The target is a VHS domain-containing protein from Mesangiospermae.

Target sequence: MNPLMNWGNKQAKDVVKAVKKRLQNKNPRVQFLALTLLETMIKNCGDFVHFQVVDREVLHDMVKIVRKSTDMQVRDKILVLLDSWQEAFGGPGGKYPQYYHAYAELKVRLEVLHASNIC

Starting binder sequence: MSFFLFFIFSNERIRRAFARTLASLAEEGDESMFDAVSSAARRSGGGSAAFRRFKREFRRRLRRRRRRR

Predicted starting complex, target first:
Amino acid sequence: MNPLMNWGNKQAKDVVKAVKKRLQNKNPRVQFLALTLLETMIKNCGDFVHFQVVDREVLHDMVKIVRKSTDMQVRDKILVLLDSWQEAFGGPGGKYPQYYHAYAELKVRLEVLHASNIC
Amino acid sequence: MSFFLFFIFSNERIRRAFARTLASLAEEGDESMFDAVSSAARRSGGGSAAFRRFKREFRRRLRRRRRRR
Repeated sequence: MNPLMNWGNKQAKDVVKAVKKRLQNKNPRVQFLALTLLETMIKNCGDFVHFQVVDREVLHDMVKIVRKSTDMQVRDKILVLLDSWQEAFGGPGGKYPQYYHAYAELKVRLEVLHASNIC
Repeated sequence: MSFFLFFIFSNERIRRAFARTLASLAEEGDESMFDAVSSAARRSGGGSAAFRRFKREFRRRLRRRRRRR
């Protein structure tokens, strides 16, 4: 096992755990700020963060918020992130299919919401 | 020595974004997120110049917000 990867995983574990706790906070401003931190981490830190996001089921928490939250900014942020991440990391050649699975759980809801706004 | 937090603190754009977001969390009453990041950084060699710049930016932003309150 690569020791440098092990140390990076420990830091990522601790920080992602803390971010997840803020995402579970019912205050939508705290949730939005947690998503902003997570976005910054994923853009810049790669595999250390992806592994912890998947392992700690952060994507499951994000799906639950979209289904339950009435805050449009938080819901829209999550939908944008999952769409971007499933395209970048979750496809058939990607390392993290869990991003696509989370996106797919919400794809039907997005289609229903869009249809009701038009029709 | 740390890969993860070193990448965050060493890039000025990323460090500023991280510090700004943590200061906003503290303004919402959640300073413990900054504490968690700082603790993780200290465990892996928290005396670096990059980590000191990150702490300074966070405290500066928090100090400005407290004056407005």

All structures and binding effects here are model predictions, so experiments could show something different.

Trial 1, Ser2→Glu + Phe4→Met + Leu22→Ile + Glu28→Leu in the binder, is expected to leave the complex about as strong as before. In the binder's first helix, Met4 covers the same mostly nonpolar patch as Phe4 did: target Ala12, Val15, Met41, Cys45 and Val49. Ile22 still rests on target Leu37, and Glu2 only grazes target Phe48. Leu28 stays against target Arg29 but gives up the salt bridge to it and a hydrogen bond to target Asn27. The starting design remains the template, meaning the best design so far, on which each trial is built.

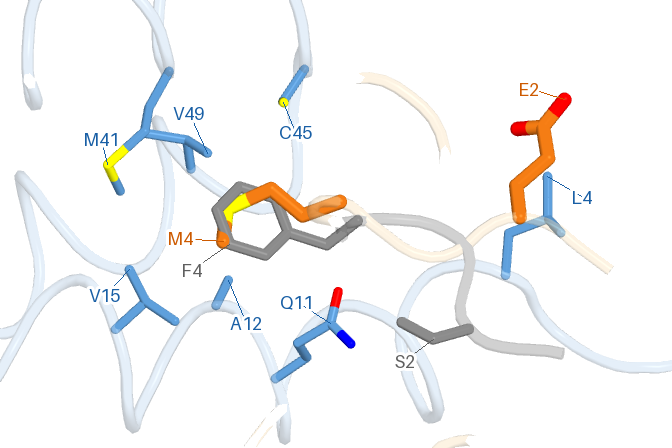
Phe4→Met and Ser2→Glu with target Gln11, Val15, Met41 and Cys45; old side chains are gray, new ones orange and target residues blue. In every panel, a dashed line is a polar contact in that particular model; the text counts only contacts that most of the models share.

In trial 2, the predicted effect of Phe4→Val + Ser24→Leu + Asp30→Trp + Ala40→Tyr on binding is strongly detrimental. The variant has no reliable bound structure, so only the old contacts offer clues. Trp30 cannot replace the salt bridge from Asp30 to target Arg22, and Tyr40 puts a large ring where a small alanine met target Gln11. Either could be costly, but the swaps aren't separated here.

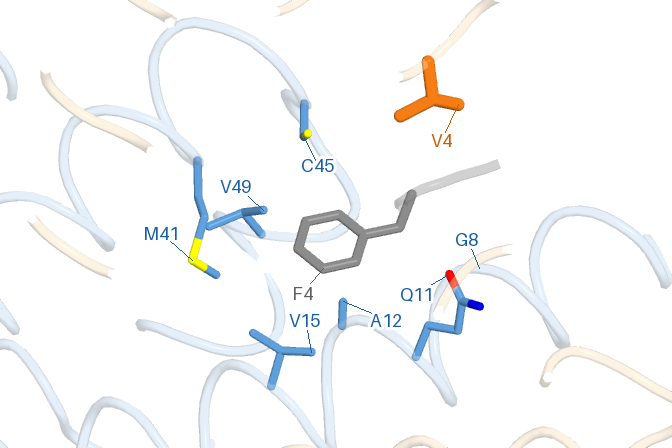
Phe4→Val, laid onto the earlier design's pose, with target Val15, Met41, Cys45 and Val49.

The modelled outcome of trial 3, Ile8→Lys + Glu28→Asp, is a large loss of binding. Binder Ile8 lay against target Cys45, whereas Lys8 finds no lasting partner, and nearby binder Phe4 loses hold of target Ala12, Val15 and Met41. The shorter Asp28 keeps the salt bridge to target Arg29 but not the hydrogen bond to target Asn27. A plausible reading is that a charge at position 8 unsettles the first helix on its nonpolar patch.

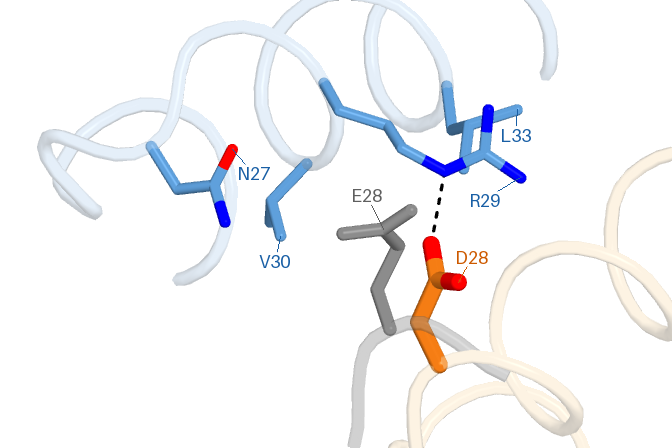
Glu28→Asp with target Asn27, Arg29, Val30 and Leu33.

For trial 4, Phe4→Val + Asp30→Glu, predicted affinity is essentially unaltered. The smaller Val4 keeps target Cys45 and Val49 but no longer reaches Ala12, Val15 or Met41. Glu30, in a binder loop, preserves the salt bridge to target Arg22, adds contact with target Val30 and hydrogen-bonds to target Asn25. The gains and losses may cancel, and the result suggests that Val4 alone doesn't account for trial 2. Neither swap is kept.

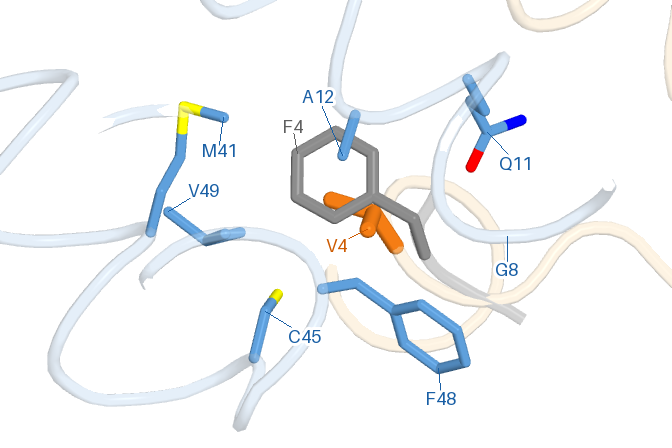
Phe4→Val with target Gln11, Met41, Cys45 and Val49.

After trial 5, Phe3→Ser + Phe4→Met + Ile14→Thr + Ala17→Arg, computed affinity for the target is improved. Binder Phe3 had no stable contact, while Ser3 hydrogen-bonds to target Gln11. Met4 adds a backbone hydrogen bond to the same glutamine and keeps the nonpolar patch covered, and binder Ile8 now reaches target Met41.

The second helix looks less helpful: Thr14 only brushes target Asn44, which Ile14 rested on, and Arg17 sits near the like charge of target Lys43. The bonding around target Gln11 may explain the gain, though no swap is isolated. All four go into the new template.

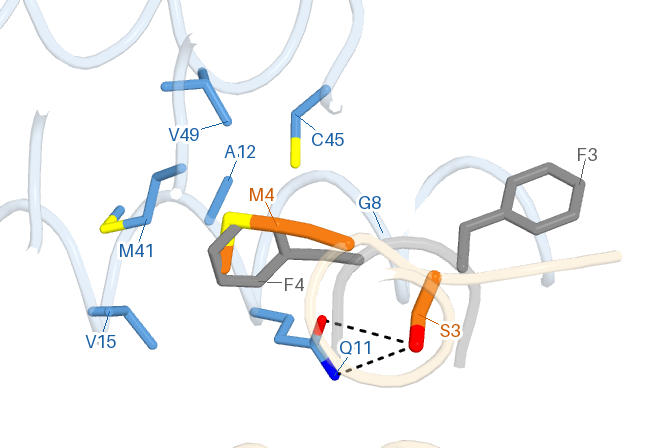
Phe4→Met and Phe3→Ser with target Gln11, Ala12, Val15 and Met41.

Trial 6, Ser24→Glu + Leu25→Gln + Asp30→Glu + Ala41→Val, is expected to weaken the complex severely, and the binder can't be placed with confidence. In the template, Ser24 and Leu25 both lie on target Leu33, with Leu25 also meeting target Val30. A charge and a polar amide probably suit that greasy surface poorly. Glu30 is a less likely cause, having been tolerated in trial 4.

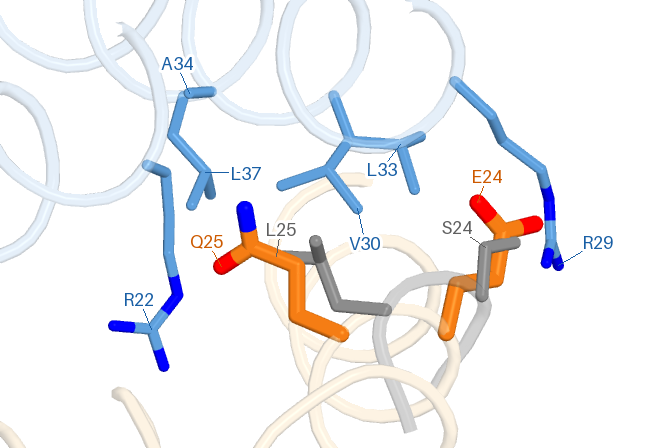
Leu25→Gln and Ser24→Glu with target Arg29, Val30, Leu33 and Leu37.

In trial 7, the computed effect of Phe18→Arg + Glu28→Asp on binding is very unfavorable, with no dependable docking. Binder Phe18, in the second helix, covers target Leu37, Thr40 and Met41. Arginine there would probably bury a charge against mostly nonpolar side chains. Asp28 also appeared in trial 3, however, so it may share the blame.

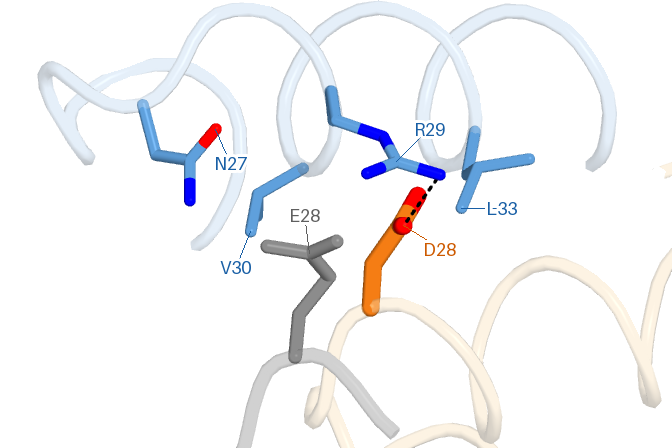
Glu28→Asp with target Asn27, Arg29, Val30 and Leu33.

The predicted outcome of trial 8, Ala40→Leu + Arg65→Leu, is a gain in binding. In the template's third helix, Ala40 only skims target Gln11, Asp14 and Val15. The larger Leu40 settles against Asp14 and makes a backbone hydrogen bond to Gln11. Meanwhile, binder Arg43 loses its salt bridge to target Asp14, and binder Met33 loses target Val19. Position 65 has no stable target contact before or after, so the closer fit at 40 is the likelier explanation. Both swaps join the template.

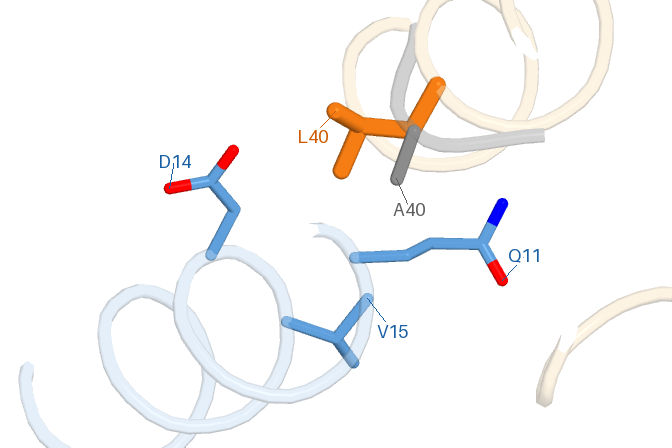
Ala40→Leu with target Gln11, Asp14 and Val15.

For trial 9, Ser3→Lys + Met33→Gln + Ala41→Asn + Ser44→Gln, predicted affinity is badly compromised, and no trustworthy complex emerges. Binder Met33 had been tucked against target Ala18, Arg22 and Leu37, where a polar amide may fit poorly. The replaced serines both hydrogen-bonded to target Gln11, with Ala41 close by, so longer side chains could also crowd that site.

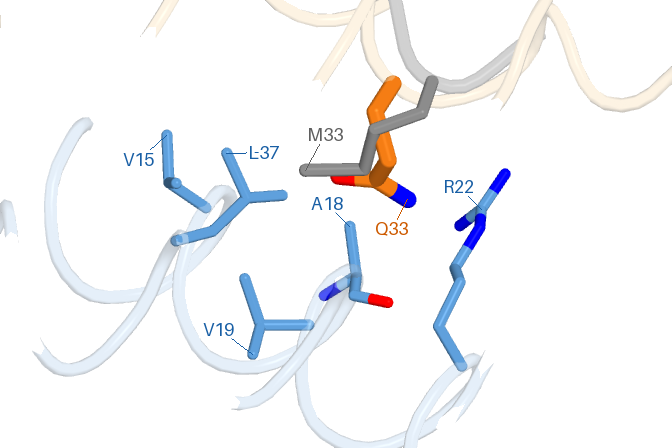
Met33→Gln, laid onto the earlier design's pose, with target Ala18, Val19, Arg22 and Leu37.

After trial 10, Met4→Ile + Leu5→Phe + Phe7→Trp + Leu25→Ile, modelled affinity is sharply reduced. Every swap stays hydrophobic, yet the binder's placement becomes uncertain. Its Met4 and Leu5 had held target Gln11 through backbone hydrogen bonds while lying against target Val15, and its Leu25 sat on target Val30 and Leu33. Shape may be the issue, since isoleucine branches close to the backbone and the new rings need more room.

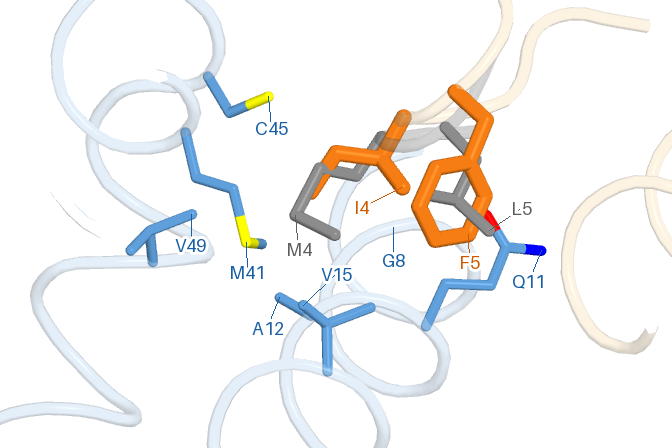
Met4→Ile and Leu5→Phe with target Gln11, Val15, Met41 and Cys45.

Trial 11, Ile8→Ala + Leu25→Arg, is expected to weaken the complex greatly. There is no reliable bound model to inspect, but alanine is probably too short to replace binder Ile8 against target Cys45. Arg25 brings a charge to target Val30 and Leu33, in a region already carrying target Arg22 and Arg29. The first and second helices may therefore both lose nonpolar support.

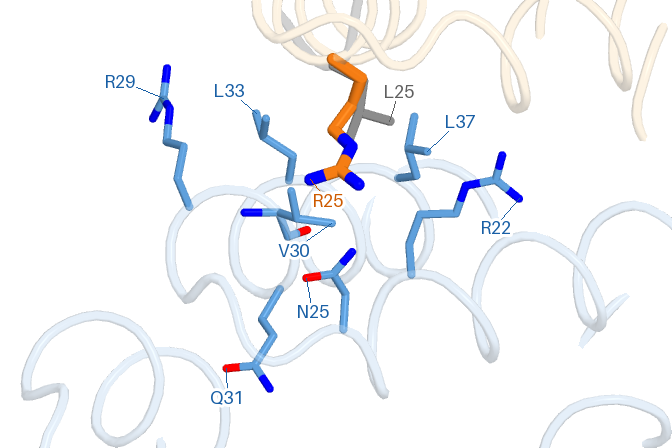
Leu25→Arg, laid onto the earlier design's pose, with target Arg22, Arg29, Val30 and Leu33.

In trial 12, the predicted effect of Leu5→Asn + Arg17→Met on binding is strongly detrimental. Asn5 retains only a glancing contact with target Gln11, and the hydrogen bonds to that residue from binder positions 3, 4 and 5 all disappear. In the current template, Arg17 forms a salt bridge with target Glu39, despite the nearby target Lys77, and neutral Met17 cannot do the same. Binder Arg43 regains its bridge to target Asp14, apparently too little to compensate.

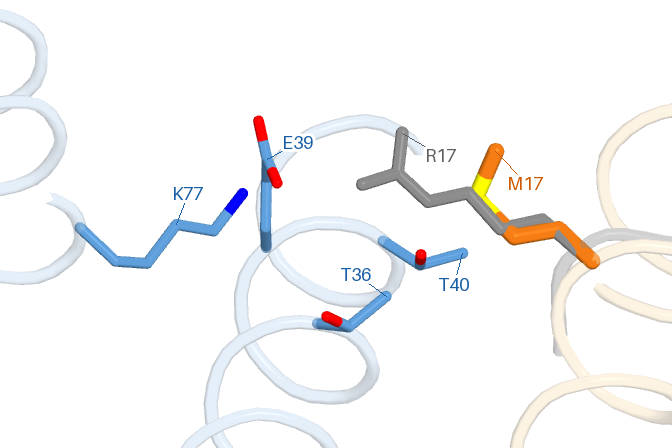
Arg17→Met with target Thr36, Glu39, Thr40 and Lys77.

The computed outcome of trial 13, Ser2→Thr + Phe7→Leu + Met33→Tyr + Ala41→Thr, is a large loss of binding, without a credible bound arrangement. Binder positions 2, 7 and 41 had little or no contact with the target. That points tentatively to position 33, where a rigid tyrosine may not fit the space that flexible methionine occupies among target Ala18, Arg22 and Leu37.

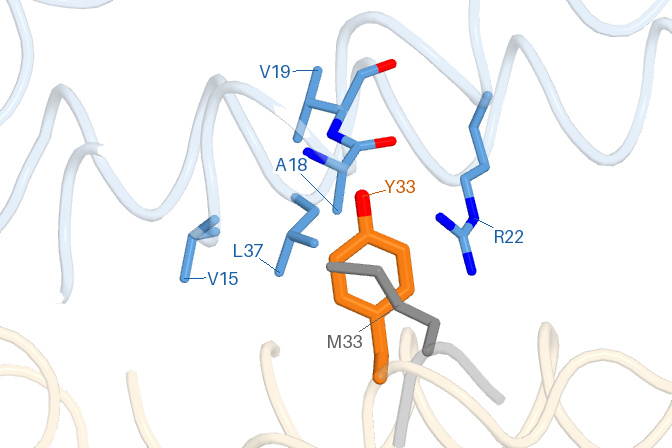
Met33→Tyr with target Ala18, Val19, Arg22 and Leu37.

For trial 14, Phe7→Leu + Ser44→Arg, predicted affinity is about the same. Leu7 sits more fully on target Cys45 than Phe7 did. Arg44 trades the serine's hydrogen bond to target Gln11 for contact with target Trp7, which binder Ser3 now meets too. Both positions seem to have some latitude, making Leu7 an unlikely cause of the loss in trial 13. The template stays as it is.

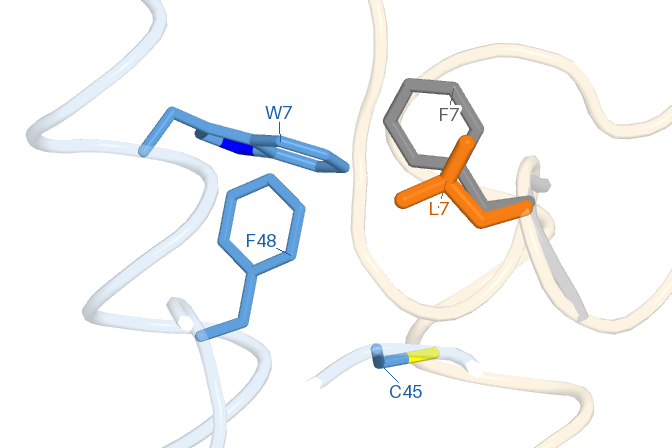
Phe7→Leu with target Trp7, Cys45 and Phe48.

After trial 15, Ser3→Gln + Leu5→Gln + Arg17→Lys + Leu25→Val, expected affinity is much lower, and the binding mode is unresolved. Lys17 at least preserves the positive charge. The glutamines replace residues that hydrogen-bonded to target Gln11, and Val25 shortens the side chain facing target Val30 and Leu33. Every trial altering binder Leu5 or Leu25 has fared badly, although always with other swaps present.

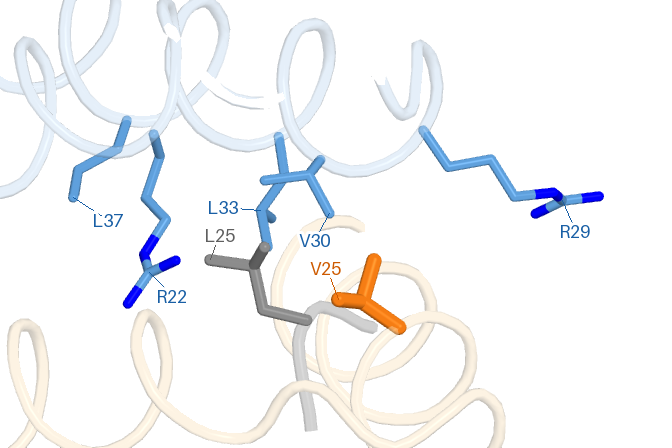
Leu25→Val with target Arg22, Val30, Leu33 and Leu37.

Trial 16, Met4→Phe + Thr21→Ile, is expected to weaken the complex. Phe4 keeps the methionine's contacts and extends to target Val49, while Ile21 meets target Thr36, Leu33 and Leu37 just as Thr21 did. The contacts don't explain this loss. Since methionine replaced phenylalanine without a net gain in trial 1, it would be unsafe to blame position 4 alone.

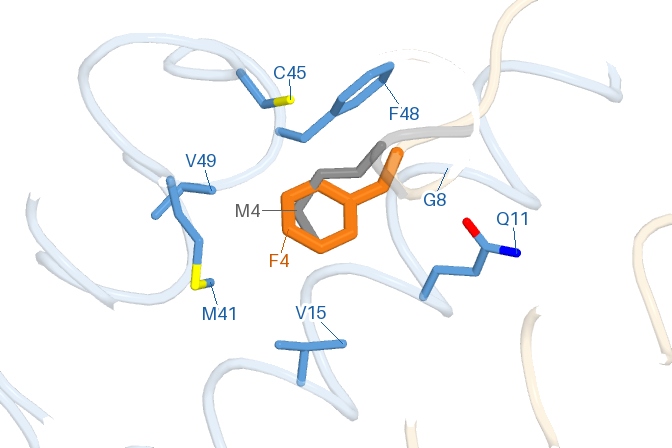
Met4→Phe with target Gln11, Val15, Met41, Cys45 and Val49.

In trial 17, the modelled effect of Ser2→Met + Ser3→Leu + Met4→Gly + Arg17→Tyr on binding is very unfavorable. Gly4 has no side chain to cover the nonpolar patch, and binder positions 3 to 5 again lose their hydrogen bonds to target Gln11. Tyr17 leans on target Thr36 in place of the salt bridge to Glu39, and binder Thr14 loses the hydrogen bond it makes to target Asn44 in the template. New contacts elsewhere, such as binder Met33 with target Val19, seem unable to cover these losses.

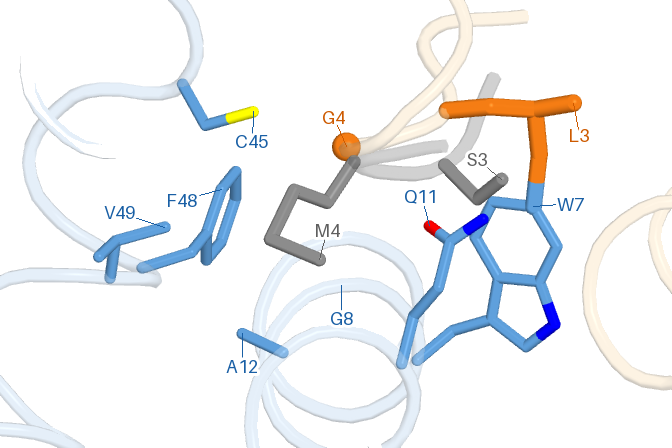
Met4→Gly and Ser3→Leu with target Trp7, Gln11, Ala12 and Cys45.

The predicted outcome of trial 18, Arg17→Glu + Glu28→Gly, is a loss of binding. Each swap removes a salt bridge, from position 17 to target Glu39 and from position 28 to target Arg29. Binder Leu25 also slips off target Val30, perhaps because glycine loosens the helix. Binder Glu27 takes over the pairing with target Arg29, which may soften the damage. Neither swap is kept.

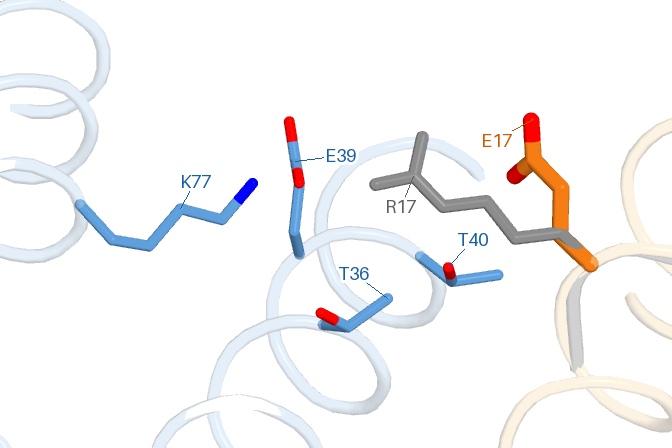
Arg17→Glu with target Thr36, Glu39, Thr40 and Lys77.

The best design overall is the template from trial 8, carrying Phe3→Ser + Phe4→Met + Ile14→Thr + Ala17→Arg + Ala40→Leu + Arg65→Leu. It is predicted to bind better than the starting design, and its interface is modelled with confidence.

Final binder sequence: MSSMLFFIFSNERTRRRFARTLASLAEEGDESMFDAVSSLARRSGGGSAAFRRFKREFRRRLRRLRRRR

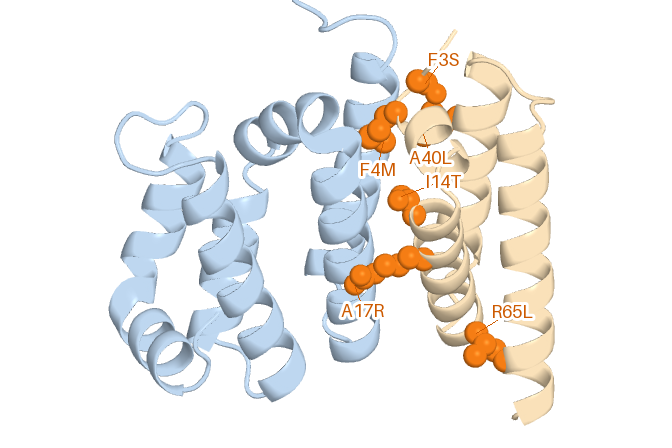
The whole final complex, with the target pale blue, the binder pale orange and side chains that differ from the start as orange spheres.

For this target, the predictions favor a closely fitted nonpolar core. That means binder Met4, Leu5 and Ile8 over the patch around target Val15, Met41 and Cys45; binder Phe18, Thr21, Leu22 and Leu25 along the target helix from Val30 to Met41; and binder Met33 between target Ala18, Arg22 and Leu37. Position 4 accepts more than one hydrophobic side chain in some settings, while leucine at 5 and 25 and methionine at 33 look worth preserving.

Around that core, they favor hydrogen bonds to target Gln11 from binder Ser3 and through the backbone at positions 4, 5 and 40, with Leu40 also resting on target Asp14. They favor complementary charges too: binder Arg17 opposite target Glu39, Glu28 opposite target Arg29, and an acidic residue at 30 opposite target Arg22. Binder positions 7 and 44 appear more forgiving.

The swaps to avoid are those that put polar or charged side chains in place of the core's hydrophobic ones, strip positions 4 or 8 down to glycine or alanine, add bulky rings at 5 or 33, or remove the positive charge at 17. Because every trial combines swaps, these preferences are inferences from the predicted contacts and outcomes taken together.